The binder covered a largely hydrophobic surface on the fructose-specific IIA component of a phosphotransferase system (PTS), where a helix lies beside several strands and loops, with charged residues around the rim. All structures here were computer models, and every effect on binding was predicted from them rather than measured.

Target sequence: MNISQVIKPNLVLYDLVANTKKEVINKLADLYQKTGVIQEKEAYIISVMKREEEGTTGIGDGIAIPHGQSETVKESAVVIAKLKEPVEWHSLDDLPVKYVFLLAIPDEGDQEHLKILSQLAGLLMDDDVRIQLEKSKSKVDLINIFKKGVDQL

Starting binder, a 66-residue minibinder: GETRAERIRRRNKANERRRDKALQKAEEDLAEFHKQNPGVTSEEVFEMFFEVVKKLIALLRELRKQ

Predicted structure:
């Protein structure tokens, strides 16, 4: 699995300070707007929050994969954040979230967001990857965890 | 010959490859489904795949408790 082609250094945050799920999503969407992945963040945030109301995206082990679709999304993208303190997400295992992977889904175009999720899932099921996330101490550490996927074959 | 630790690592890698192949197949099938059903949105197809991913991760978590 090779997610390294979609991980962009300017879409990785280390020690993000946030107290609520909505605050996390707002801050990550702001980054999407500042980097030009989306043109208008409020519609995107509405899409993400509406999806969150339908059921948790906290998949367990401190990991959440919130996602949303917007006409202003230019191409499929992922923002990766390690939170400074865990945030309540009502996850499947009842634990708070420390690692957030926010996916941006375009209305049209390639199905690259499916590939992103497939590659994320494969990596996040790996115990060594979860240990490396816990031990990470920088943005560079986070980036390097996902670059290792190139050598998994 | 292969030590016990090496055998366990080899088996774990094989299981990882099988899971990765299954995820890739599901991804490819859903991408093809979307091409054949243009009234379905990209987010709706993504959500179908996300449900598969959630179920697989939950199963693996239960197996780790054993």
């Amino acid at each position: 699995m090779n997610i390294s082609q979609v991980i962009k250094p300017n879409l990785v945050l280390y020690d993000l300070v946030a107290n609520t799920k909505k605050e996390v999503i707002n801050k990550l969407a702001d980054l999407y707007q500042k980097t030009g992945v989306i043109q208008e963040k409020e519609a995107y945030i509405i899409s993400v929050m509406k999806r969150e109301e339908e059921g948790t995206t906290g998949i367990g082990d401190g990991i959440a994969i919130p996602h949303g679709q917007s006409e202003t999304v230019k191409e499929s993208a992922v923002v990766i954040a390690k939170l400074k303190e865990p945030v309540e997400w009502h996850s499947l295992d009842d634990l708070p979230v420390k690692y957030v992977f926010l996916l941006a889904i375009p209305d049209e175009g390639d199905q690259e967001h499916l590939k992103i999720l497939s590659q994320l899932a494969g990596l996040l099921m790996d115990d060594d990857v979860r240990i490396q996330l816990e031990k990470s101490k920088s943005k560079v550490d986070l980036i390097n965890i996902f670059k290792k996927g190139v050598d998994q074959l | 010959g292969e030590t016990r630790a090496e055998r366990i690592r080899r088996r774990n890698k094989a299981n990882e490859r099988r899971r990765d192949k299954a995820l890739q197949k599901a991804e490819e099938d859903l991408a093809e489904f979307h091409k054949q059903n243009p009234g379905v949105t990209s987010e709706e197809v993504f959500e179908m795949f996300f449900e598969v991913v959630k179920k697989l991760i939950a199963l693996l978590r239960e197996l780790r408790k054993q």

The binder's second helix laid F46, F49, F50, V53 and I57 across a patch that included target I59, L114, L117, A121 and M125. Its first helix ran alongside, reaching from target D126 to Q111. Each change was made to the running best, initially the starting design, and compared with it.

## Variant 1: F49→L

The F49→L variant was predicted to be an improved binder and became the running best. On the second helix, phenylalanine had rested against target L114, L117 and S118; leucine kept the leucine contacts and gave up S118. The smaller side chain may have fitted this hydrophobic spot more comfortably, though contacts also shifted elsewhere.

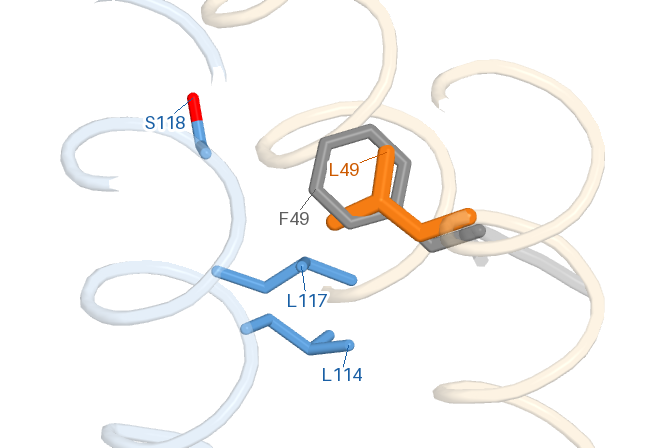
F49→L beside target L114, L117 and S118, with the old side chain gray, the new one orange and target residues blue. Throughout, dashed lines are the polar contacts of just the one model drawn; some don't hold up in repeat predictions, and the text doesn't count them.

## Variant 2: E27→L

With E27→L, the binder's predicted hold on the target loosened sharply, and the change was dropped. Glutamate on the first helix had lain against target L114, K115 and S118, whereas leucine no longer reached S118. A negative, hydrogen-bonding side chain probably suited the neighboring lysine and serine better. Farther away, binder R64 lost its hydrogen bond to the backbone of target M125.

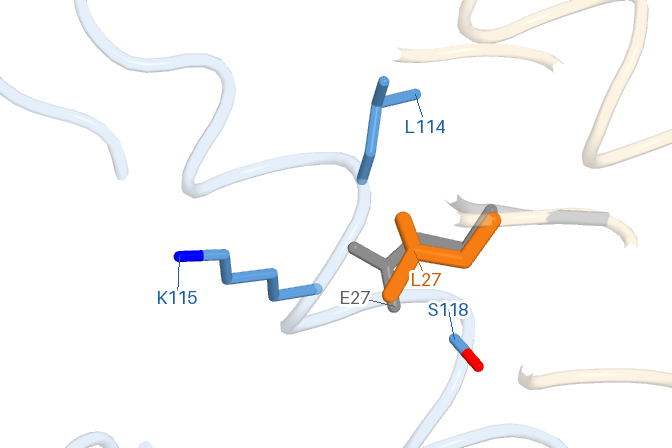
E27→L with target L114, K115 and S118.

## Variant 3: R9→Y

R9→Y tended to leave computed binding alone and was not kept. Neither arginine nor tyrosine made a lasting contact with the target from this position early in the first helix.

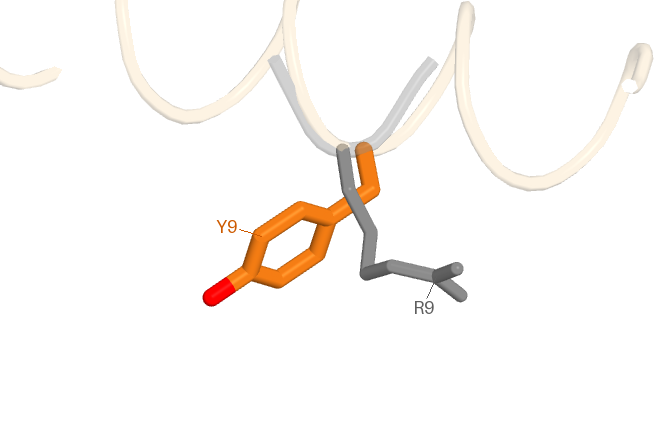
R9→Y, with no target residue near enough to be drawn.

## Variant 4: I57→F

For I57→F, the verdict was better predicted binding, and the change was carried forward. Isoleucine on the second helix had touched target I59 and M125, and phenylalanine extended the contact to L124. The larger ring likely filled this hydrophobic recess more completely.

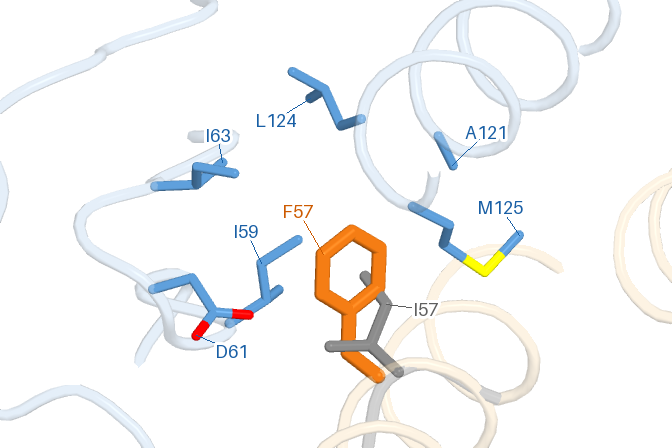
I57→F among target I59, D61, I63, A121, L124 and M125.

## Variant 5: H34→L

With H34→L, the modelled grip weakened, so histidine stayed. This first-helix residue had hydrogen-bonded to target Q111, which leucine could only lean against. Binder S42 also lost hydrogen bonds to target Q69 and D107, suggesting that this end of the interface benefited from polar pairing.

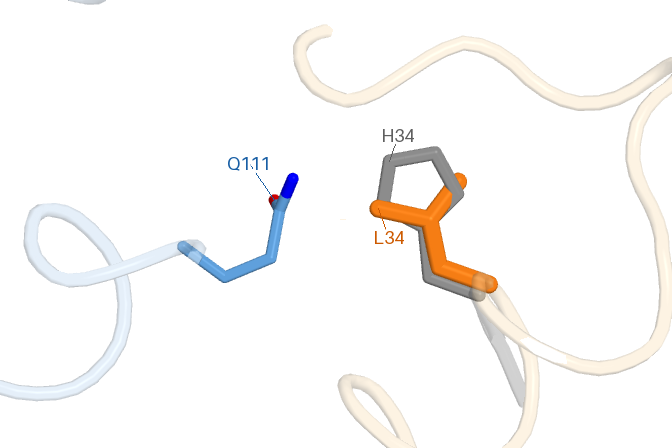
H34→L next to target Q111.

## Variant 6: F57→Y

F57→Y made little difference to expected binding, and phenylalanine was retained. Tyrosine preserved the contacts with target I59, L124 and M125 and added hydrogen bonds to the backbone of A121 and M125. Those bonds may only have repaid the cost of taking a hydroxyl out of water.

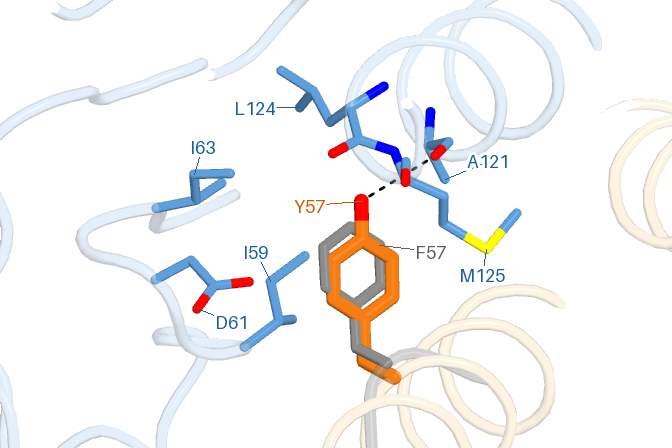
F57→Y among target I59, A121, L124 and M125.

## Variant 7: D20→Q

The D20→Q variant came out as a better binder in the predictions and became the running best. Aspartate on the first helix had only grazed target G122 and M125. Glutamine hydrogen-bonded to the G122 backbone and settled against G122 and L153. It also removed a negative charge near the target's acidic D126, so either the contacts or the charge could have mattered.

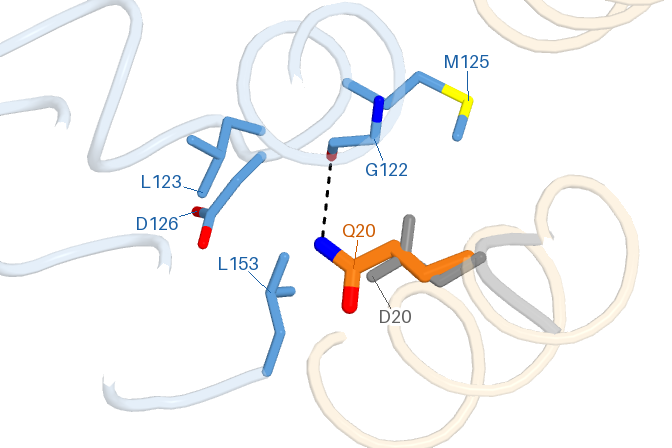
D20→Q near target G122, M125, D126 and L153.

## Variant 8: E16→N

With E16→N, the computed hold was essentially unchanged, and the running best stood. Asparagine relieved the repulsion between this first-helix position and target D126 and D127, and still touched D126, but lost a hydrogen bond to the D127 backbone. The gain and loss may have cancelled.

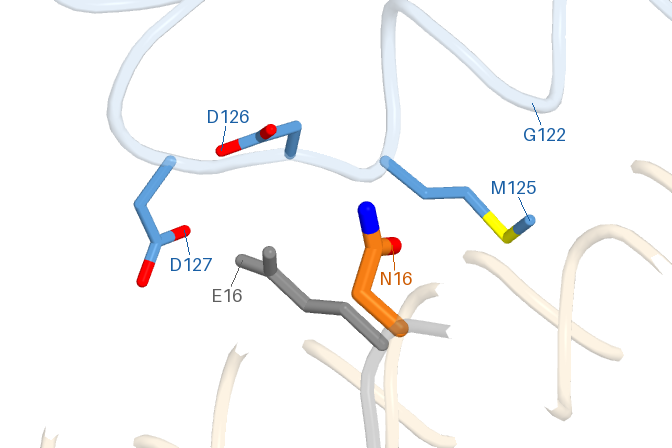
E16→N near target G122, M125, D126 and D127.

## Variant 9: E43→Y

E43→Y left predicted binding about where it was and was not adopted. Near the start of the second helix, glutamate had touched target Q69 and made a backbone hydrogen bond with it. Tyrosine lost that bond while spreading over target H67, G68, Q69 and I105, a broader footprint with no net benefit.

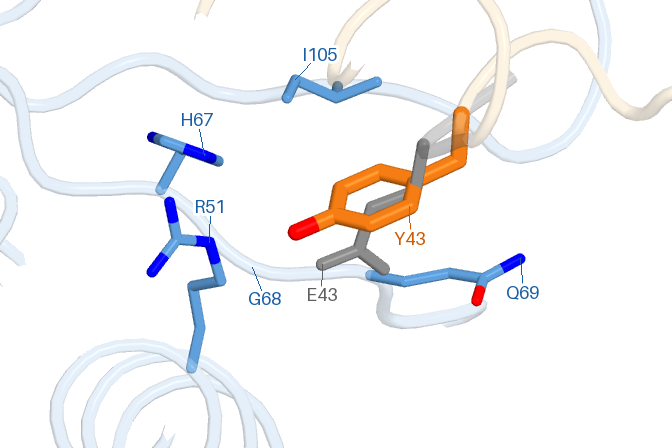
E43→Y with target H67, G68, Q69 and I105.

## Variant 10: R19→A

For R19→A, the prediction was an improved binder, and alanine was carried forward. Arginine on the first helix had lain against target M125, which alanine scarcely reached. Binder E16 and L23 now met M125, and F57 met target A121. Removing the long, charged side chain may have let its neighbors sit closer.

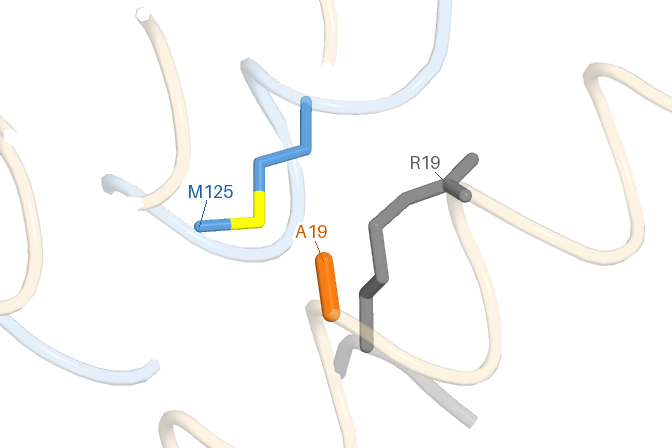
R19→A beside target M125.

## Variant 11: A19→M

With A19→M, the expected grip stayed much the same, so alanine remained. Methionine restored fuller contact with target M125 at no evident gain or cost. Since a long neutral side chain was tolerated, arginine's drawback was perhaps its charged head more than its length.

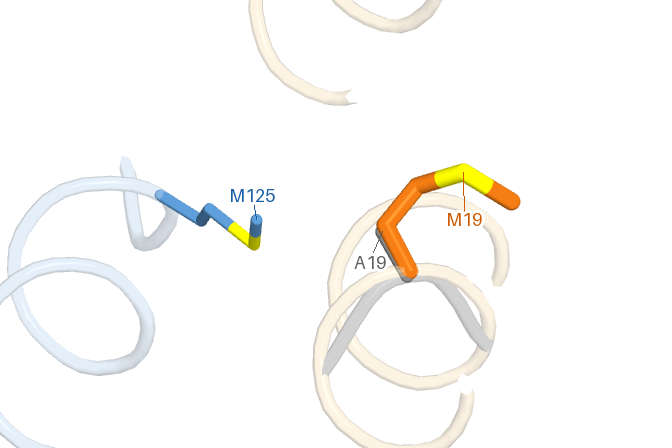
A19→M beside target M125.

## Variant 12: L60→M

L60→M had little effect on modelled binding and was set aside. Leucine, late in the second helix, had touched target M125, while methionine found no stable partner. Binder R64 exchanged its hydrogen bond to the M125 backbone for a salt bridge with target D61, which may have compensated.

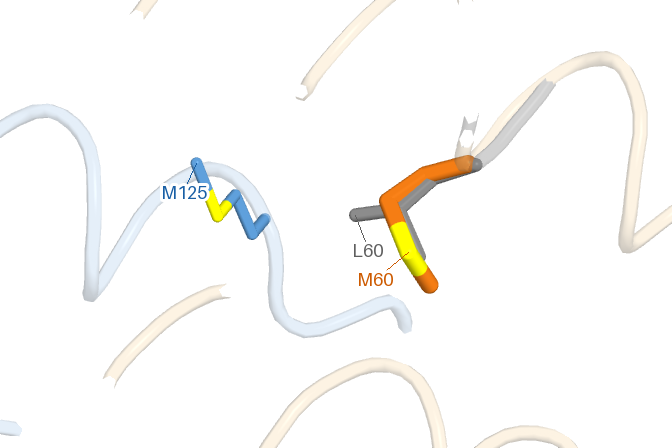
L60→M near target M125.

## Variant 13: R61→K

The R61→K variant was predicted to be an equivalent binder and was not kept. The second-helix arginine had formed a salt bridge with target D61, touched D93 and hydrogen-bonded to the I59 backbone. Lysine instead made a salt bridge with target D93. Either positive side chain apparently suited these acidic loops.

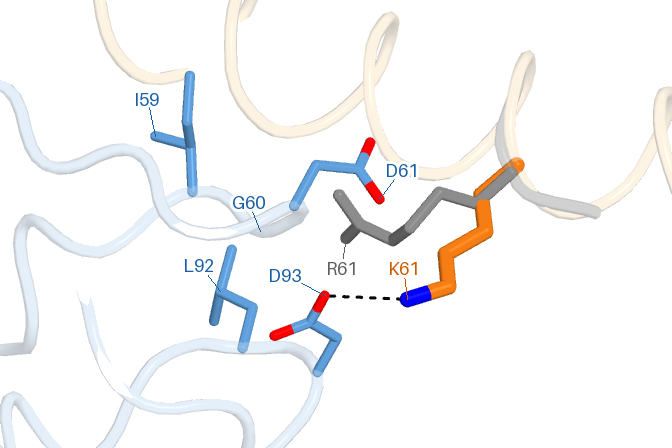
R61→K with target I59, D61 and D93.

## Variant 14: Q20→V

With Q20→V, the predicted hold hardly moved, and glutamine stayed. Valine still rested against target G122 but could not hydrogen-bond to its backbone, suggesting that this bond contributed little.

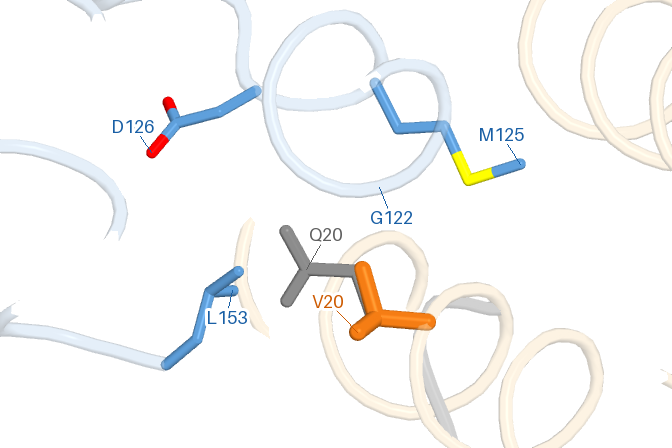
Q20→V near target G122, M125, D126 and L153.

## Variant 15: Q24→M

Q24→M tended to leave expected binding as it was and was not taken up. Glutamine on the first helix had just brushed target S118, and methionine made firmer contact. A small polar serine probably offered little reward for added hydrophobic surface.

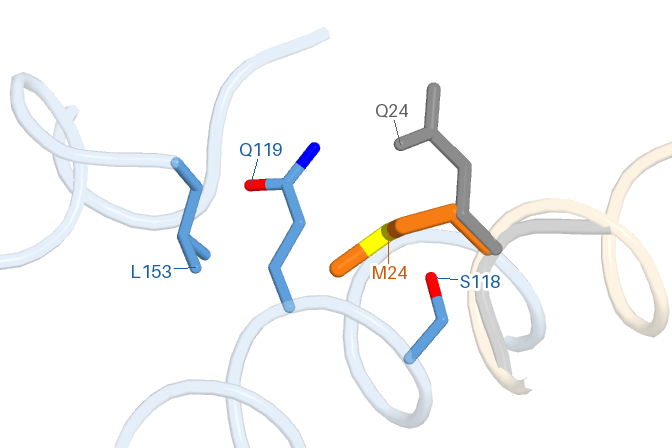
Q24→M with target S118, Q119 and L153.

## Variant 16: Q20→G

For Q20→G, the computed verdict was an equivalent binder, and the running best stood. Glycine lost the contacts with target G122 and only skimmed M125. With glutamine, valine and glycine all faring alike, the earlier gain at this position most plausibly came from removing aspartate.

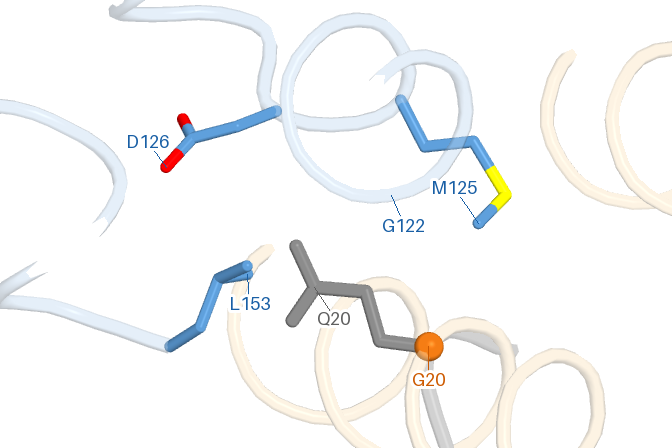
Q20→G near target G122, M125, D126 and L153.

## Variant 17: F46→Q

With F46→Q, the modelled hold was about the same, and phenylalanine was retained. The second-helix ring had nestled among target H67, L103, I105, H113, L114 and L117; glutamine kept only I105, H113 and L117. Binder S42 gained a backbone hydrogen bond to target H113, while binder H34 lost its bond to Q111. The contacts did not explain why losing the ring cost so little.

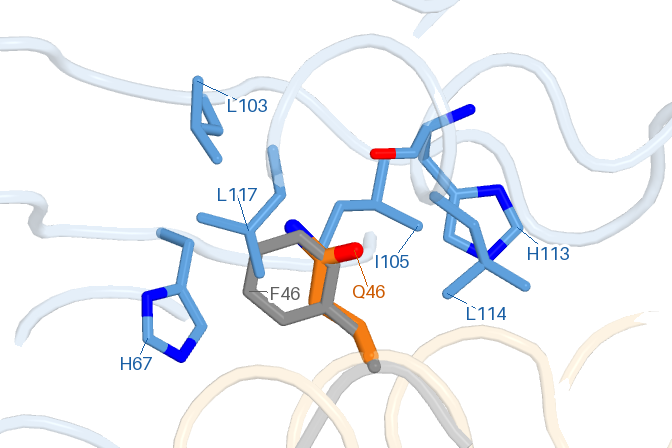
F46→Q among target H67, L103, I105, H113, L114 and L117.

## The overall best design

The best design carried F49→L, I57→F, D20→Q and R19→A. It was predicted to bind far better than the start, and its interface was modelled with confidence.

Final sequence: GETRAERIRRRNKANERRAQKALQKAEEDLAEFHKQNPGVTSEEVFEMLFEVVKKLFALLRELRKQ

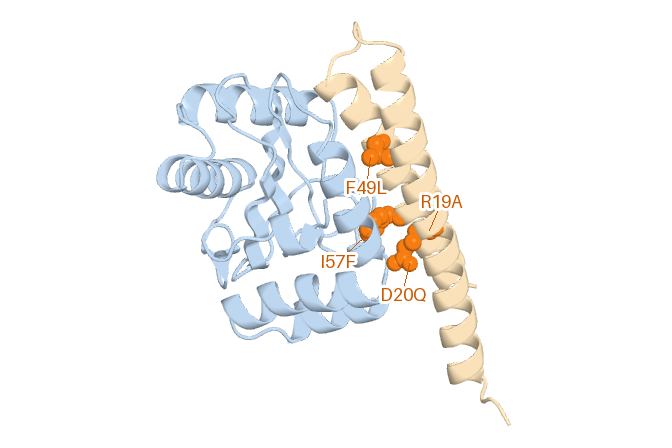
The final complex, with the target pale blue, the binder pale orange and the side chains that differ from the start as orange spheres.

## What this target wants from a binder

The predictions favored a hydrophobic face on the binder's second helix, sized to each site: leucine over phenylalanine at 49, against target L114 and L117, and an aromatic ring at 57, against target I59, L124 and M125. Binder F50 and V53 lay between them but were never varied. Binder F46 made extensive contacts, yet tolerated glutamine.

Around that core, the predictions favored polar partners: binder E27 beside target K115 and S118, and binder H34 at target Q111. Arginine and lysine served equally at binder position 61, facing the acidic loops. Alanine or methionine was preferred at binder position 19, and any of the neutral residues tried would do at 20.

The choices to avoid, by these predictions, were leucine at binder position 27 above all, along with leucine at 34, aspartate at 20 and arginine at 19. Extra contact at the rim, as at binder positions 24 and 43, brought no predicted gain by itself.